Changes to a minibinder against a MazG-like domain

The target was NTP pyrophosphohydrolase MazG-like domain-containing protein, with the sequence: MELHKLITNVQRWSIDRGLDKADSKKQMLKLYEEFGELASGIAKGNKEVVKDSIGDVVVVLIILAQQQGLEKISDFCVIFDHLSINDLMPRASELIGLISLRIRKTNAEIEEYIVRLISCLRTVAKYENLKFEDCLSQAWNEIKDRKGKLIDGVWVKEGDLK

The starting design was a 66-residue minibinder: SPIEHFLSNSSGSAREAYLGMQRSHPDAAASLEALVAASEGDYESLFDSERFRELKRLLKAIRDAQ

Folding the sequences together gives this model.
Amino acid sequence: MELHKLITNVQRWSIDRGLDKADSKKQMLKLYEEFGELASGIAKGNKEVVKDSIGDVVVVLIILAQQQGLEKISDFCVIFDHLSINDLMPRASELIGLISLRIRKTNAEIEEYIVRLISCLRTVAKYENLKFEDCLSQAWNEIKDRKGKLIDGVWVKEGDLK
Amino acid sequence: SPIEHFLSNSSGSAREAYLGMQRSHPDAAASLEALVAASEGDYESLFDSERFRELKRLLKAIRDAQ
Repeated sequence: MELHKLITNVQRWSIDRGLDKADSKKQMLKLYEEFGELASGIAKGNKEVVKDSIGDVVVVLIILAQQQGLEKISDFCVIFDHLSINDLMPRASELIGLISLRIRKTNAEIEEYIVRLISCLRTVAKYENLKFEDCLSQAWNEIKDRKGKLIDGVWVKEGDLK
Repeated sequence: SPIEHFLSNSSGSAREAYLGMQRSHPDAAASLEALVAASEGDYESLFDSERFRELKRLLKAIRDAQ
């Protein structure tokens, strides 16, 4: 499936569930969580976790961008093939910090940081011999039929409801 | 070429927007080519250039007009 169609599917999924209008400070918590899982996968050499985590981070970023009024977040992303994996992860962490700062101060100028972060994720995928589109496709297939509720600005899947 | 390497590593409609820029804004296309060549493959540092940000905004406008 083409990347723009995958992004559109996630955007529609988010709109149908009210996530596009949810609190971005809550969405940032999901970003920290999924990025931490990516870092764990890289540290342990677990390519399945890396693949799952890249997709999950991108889903979080698509929804975060919607909440901030941005639609075409994947355009003009570039592979940073001059950076090693050991440089990419700290750089991605710095970008998450910059996004976090902008969200805390209600500053809408985060598009460039999201584009650079996705560029880092595309580059990690390349180094892990993964196709970036496959990472997002897998995350989409896992969520597309998932049931749940929006509770306090967080999507809670049916299996986690009490 | 440097510009071809950049475009091959770019996502979305970057190539089509660049071709449109060559037709409609040849001086801007030349600026982009020069910036990309000067980066020597360090595209991450290129994102810190104010001139590059201006050119990327123009690329987006050209893409949206097509």

The site comprised a target loop from Lys72 to Leu83, containing hydrophobic Phe76, Val78 and Phe80, and nearby helices bearing charged Arg91, Glu111, Glu112 and Arg116. Below, residues numbered 72 or higher are the target's, and all others are the binder's. Every structure and every shift in binding was computed, not measured. Each mutant was compared with the baseline, the best design up to that point.

1. D64W replaced a helix 5 aspartate that only grazed the target's Lys72. Computed binding went down. Tryptophan lay against Lys72, but the binder's Ala17 lost Phe76 and its Tyr43 lost Phe80, so the bulky ring may have unsettled hydrophobic contacts elsewhere.

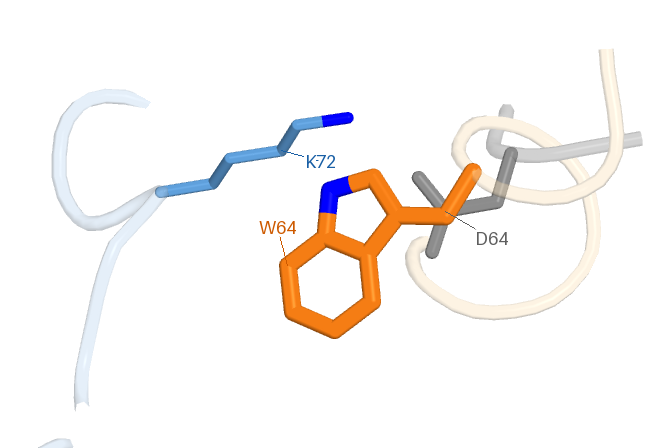
D64W beside Lys72, with the old side chain gray, the new one orange and target residues blue. Here and below, any dashes link polar atoms that lie close in one sampled model; the text counts only contacts that most of the models share.

2. S10N+S11T+G12A altered the turn into helix 2. Ser11 hydrogen-bonded to the backbone of Ser74, Phe76 and Cys77, while Ser10 and Gly12 brushed the same loop. The mutant scored far below the baseline. No reliable complex emerged; this close backbone pairing may leave little room for larger residues, though no single change could be blamed.

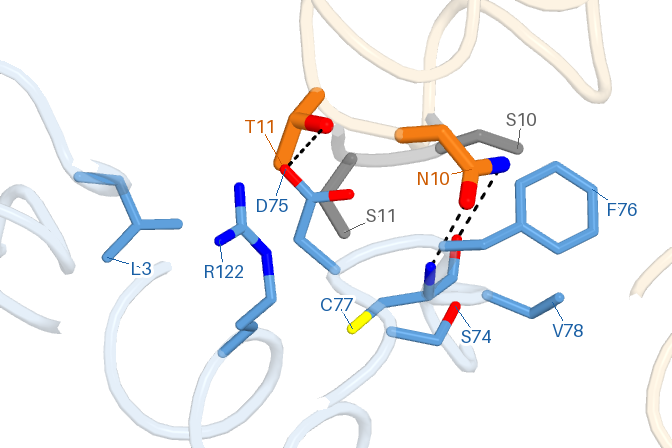
S10N and S11T near target residues Ser74 to Val78 and Arg122.

3. D48W exchanged a helix 4 aspartate that formed a salt bridge with the target's Arg116. Predicted binding was reduced. Tryptophan rested against Arg116, but the binder's Glu44 also lost its bridge to that arginine. Aromatic contact apparently could not replace charge pairing.

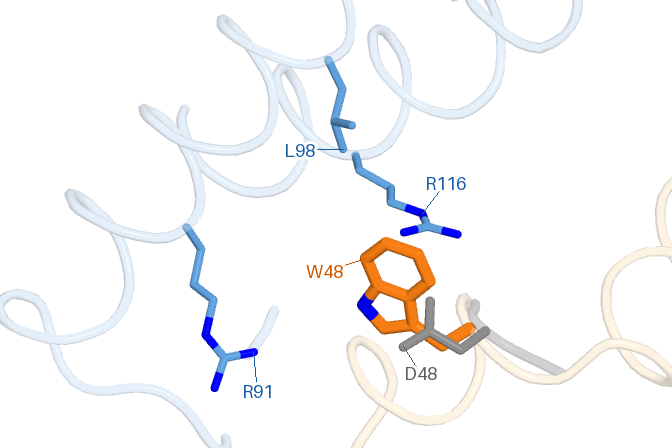
D48W with Arg91, Leu98 and Arg116.

4. N9F+D42Y+E44L made three polar positions more hydrophobic. Asn9 paired with the backbone of Ile79, Asp42 touched His82, and Glu44 lay against Phe80 and Leu83 while bridging Arg91 and Arg116. The combination was predicted to be severely damaging. Its placement became uncertain, plausibly because acidic groups were removed near the arginines.

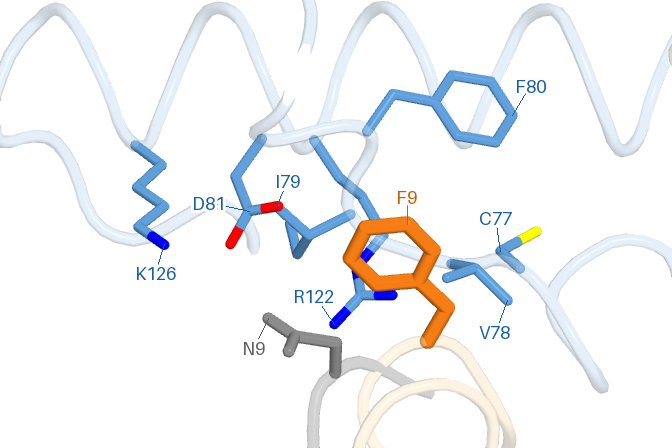
N9F, overlaid on the baseline pose, near Ile79, Asp81, Arg122 and Lys126.

5. F47E substituted an acid for the helix 4 ring that nestled among the target's Val78, Phe80 and Arg116. Computed binding fell sharply. No dependable pose remained. Despite the nearby arginine, this spot probably needs a hydrophobic group, since burying a carboxylate is costly.

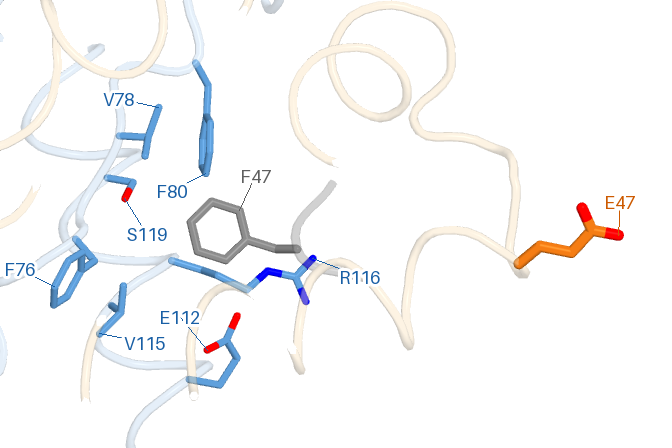
F47E, overlaid on the baseline pose, among Val78, Phe80 and Arg116.

6. R63Y replaced a helix 5 arginine that paired with Asp75 but also sat near the like-charged Lys72. Predicted binding was essentially unchanged, and the baseline was kept. Tyrosine only skimmed Asp75 and Phe76, and the binder's Ser11 lost some hydrogen bonds. Relief of repulsion may have offset the losses.

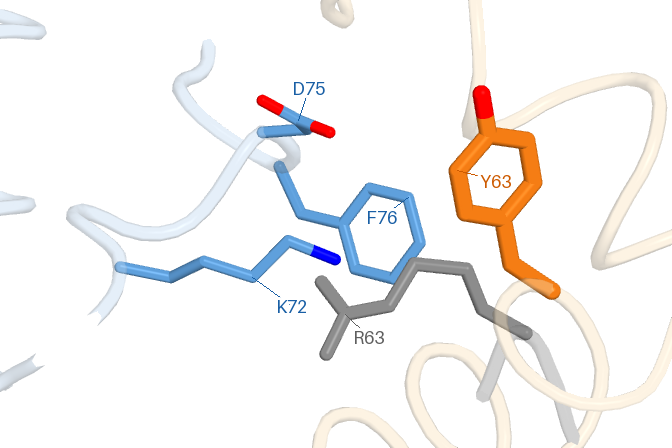
R63Y with Lys72, Asp75 and Phe76.

7. E44Q neutralized the helix 4 glutamate that bridged Arg91 and Arg116, while nearly preserving its shape. This mutant scored below the baseline. Glutamine still touched Arg91 but lost the salt bridges and the contacts with Phe80 and Leu83, suggesting that the charge held this side chain in place.

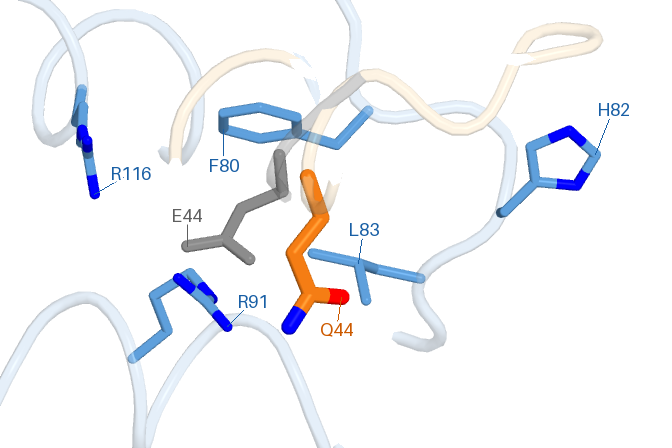
E44Q with Phe80, Leu83, Arg91 and Arg116.

8. N9R lengthened the helix 1 residue whose backbone hydrogen-bonded to Ile79 and Arg122. Predicted binding was greatly improved, and the mutant became the baseline. Arginine kept the Ile79 pairing and reached a salt bridge with Asp81. That bridge probably outweighed the lost Arg122 bond, the proximity of positive Lys126 and some rearranged bonds at the binder's Ser11.

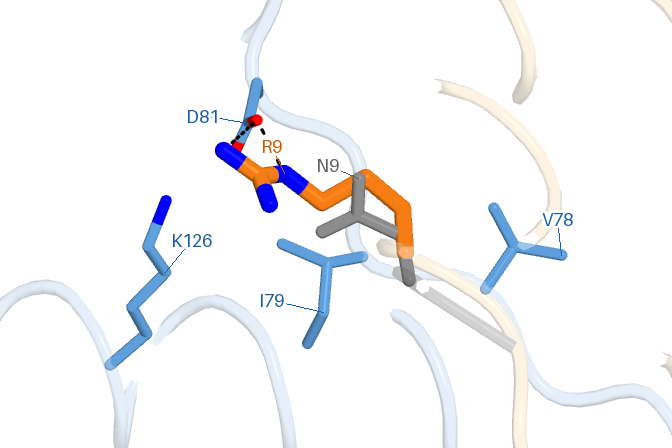
N9R with Val78, Ile79, Asp81 and Lys126.

9. S13I+E44P+R53A changed a serine at the fringe of Asp75 and Phe76, the glutamate between the target's arginines, and an arginine that now leaned on Glu112. Computed binding dropped steeply. The complex could not be modelled with confidence. Proline removes the charge and can distort a helix, making it a likely cause, although the other changes may have contributed.

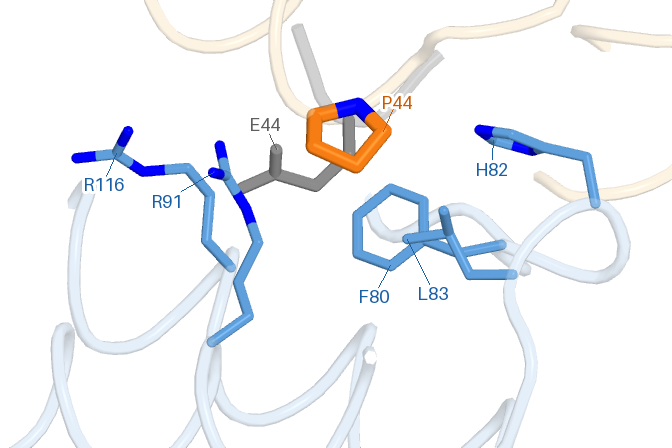
E44P with Phe80, Leu83, Arg91 and Arg116.

10. F6Y+S13A+K56R made three conservative changes. Phe6 touched Val78, Ser13 grazed Asp75 and Phe76, and Lys56 lay along Phe76 while pairing with Glu112. The set was predicted to be advantageous, and all three joined N9R in the baseline. Tyr6 kept Val78, Ala13 settled against Asp75, and Arg56 retained the Glu112 bridge while hydrogen-bonding to the Phe76 backbone. The binder's Gly41 also gained a bond to His82, and its Tyr43 a contact with Phe80. Arginine's branched tip suits such double duty, but the gain could not be assigned to one change.

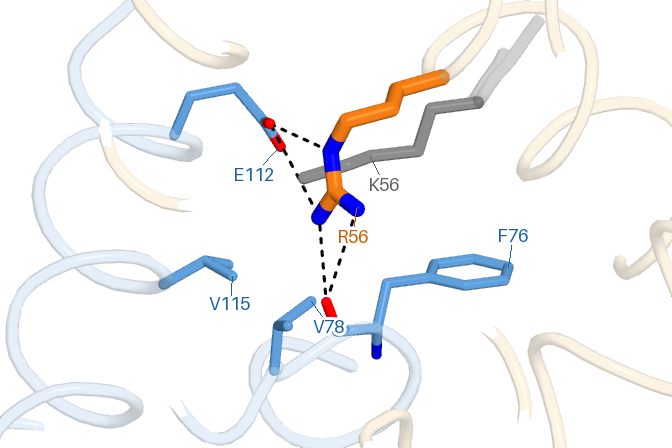
K56R with Phe76, Val78, Glu112 and Val115.

11. S10I+E44L+R56W put hydrophobic side chains in place of a serine bordering Cys77 and Val78, the glutamate bridging Arg91 and Arg116, and the arginine paired with Glu112. The mutant scored far below the baseline. It had no well-defined pose, perhaps because both acidic and basic patches of the target lost partners.

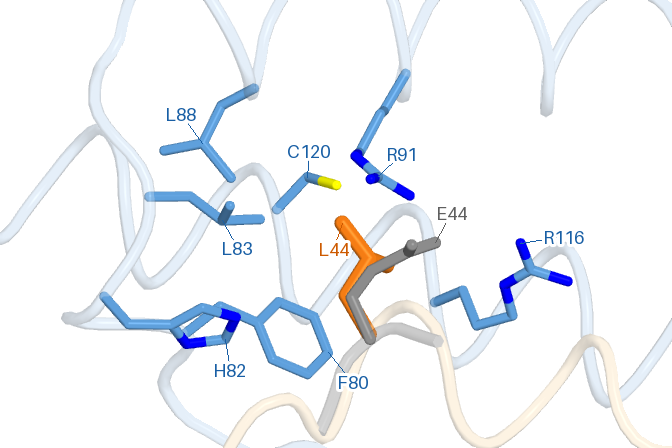
E44L with Phe80, Leu83, Arg91 and Arg116.

12. A17K enlarged a helix 2 alanine that sat against the target's Phe76. Predicted binding was drastically reduced. No trustworthy arrangement was found. A long, charged lysine probably could not fit where a methyl group met the ring.

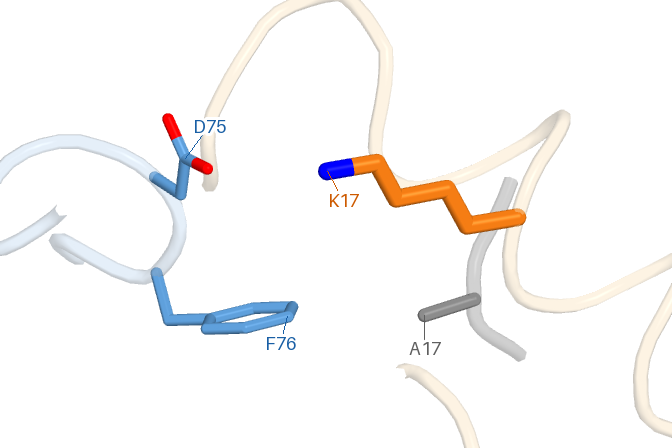
A17K, overlaid on the baseline pose, beside Asp75 and Phe76.

13. E44L, now alone, replaced the glutamate that touched Phe80 and Leu83 and bridged Arg91 and Arg116. It was predicted to be highly damaging. The pose again became unreliable, so this change might by itself explain mutants 4 and 11. Despite the hydrophobic neighbors, the arginines seemed to require a polar, preferably acidic, partner.

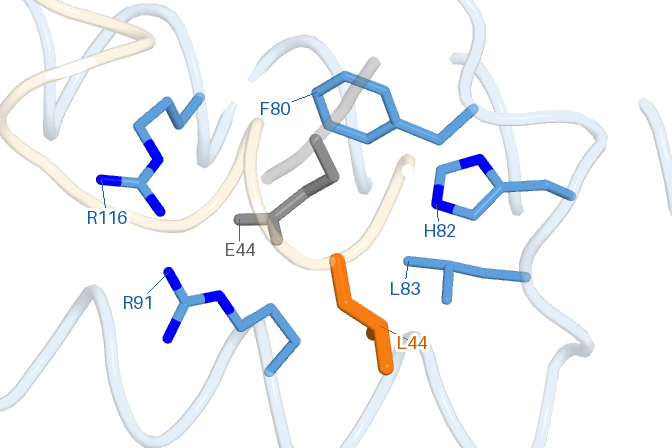
E44L, overlaid on the baseline pose, near Phe80, Leu83, Arg91 and Arg116.

14. Y6H+R9M+R56A altered the ring against Val78 and the arginines paired with Asp81 and Glu112. Computed binding went far down. No convincing complex formed. Neither methionine nor alanine can make a salt bridge, a plausible cause, though the changes were not separated.

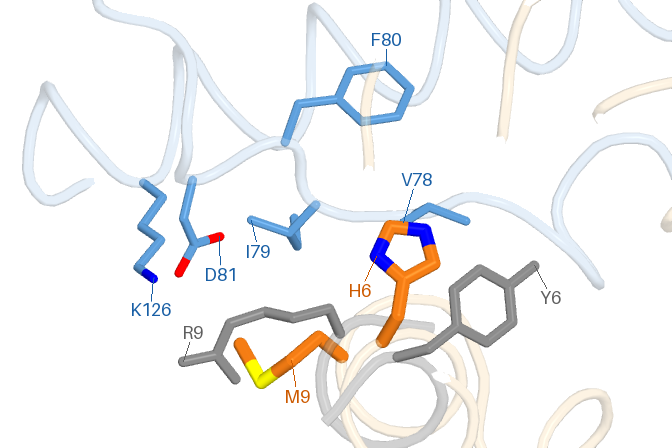
R9M and Y6H, overlaid on the baseline pose, near Val78, Ile79, Asp81 and Lys126.

15. Y43M swapped a helix 4 ring spanning Val78 and Phe80 for a flexible chain. The mutant scored well below the baseline, by a wide margin. Methionine kept Phe80 but not Val78, and the binder's Gly41 lost its bond to His82. A broad ring may brace this region, although these modest losses only partly explained so large a drop.

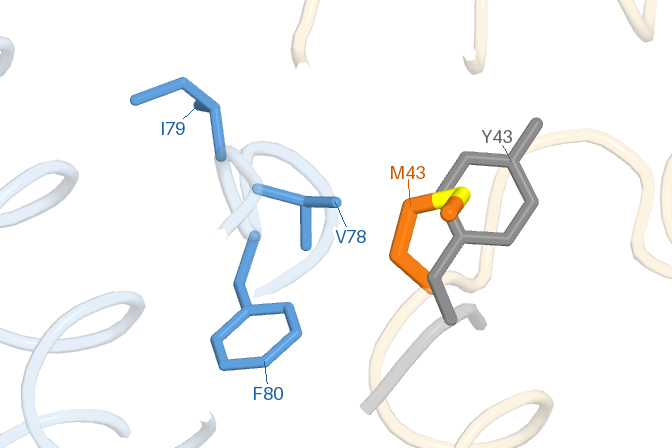
Y43M with Val78, Ile79 and Phe80.

16. F47Y+R57N+R63V changed the phenylalanine among Val78, Phe80, Glu112 and Arg116, an arginine with no lasting target contact, and the arginine paired with Asp75. Predicted binding was greatly reduced. Tyr47 hydrogen-bonded to the Phe76 backbone and touched Val115 but left Val78. Asn57 stayed clear of the target, Val63 only brushed Phe76, and the binder's Tyr43 lost Phe80. Because R63Y had been tolerated on an earlier baseline, a hydroxyl disturbing the hydrophobic cluster was a plausible but unproven cause.

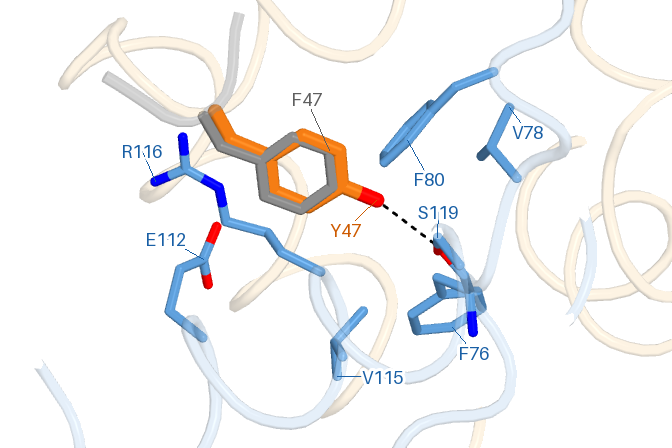
F47Y with Phe76, Val78, Phe80, Val115 and Arg116.

The best design was mutant 10, carrying F6Y+N9R+S13A+K56R. It scored far above the start and had a confidently predicted interface: SPIEHYLSRSSGAAREAYLGMQRSHPDAAASLEALVAASEGDYESLFDSERFRELRRLLKAIRDAQ

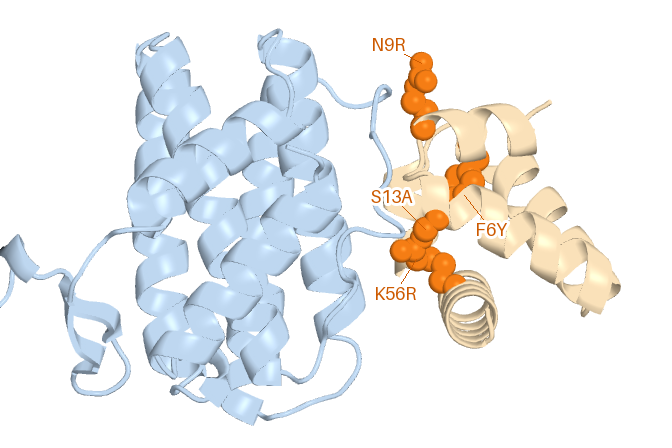
The final complex, with the target pale blue, the binder pale orange and side chains that differ from the start as orange spheres.

For this target, the predictions favor a hydrophobic center surrounded by matched charges. Binder Phe47 and Tyr43 cover the target's Val78 and Phe80, and a small residue at position 17 leaves room for Phe76. Acids at positions 44 and 48 meet Arg91 and Arg116, with Glu44 especially sensitive. Arginine at position 9 reaches Asp81 and gave the clearest predicted gain. Arg56 facing Glu112 and the compact turn around Ser11 are also favored, though both were tested only in combinations. The predictions argue against charges at positions 17 and 47, loss of the ring at 43, neutral replacements for the helix 4 acids, and tryptophan at 64.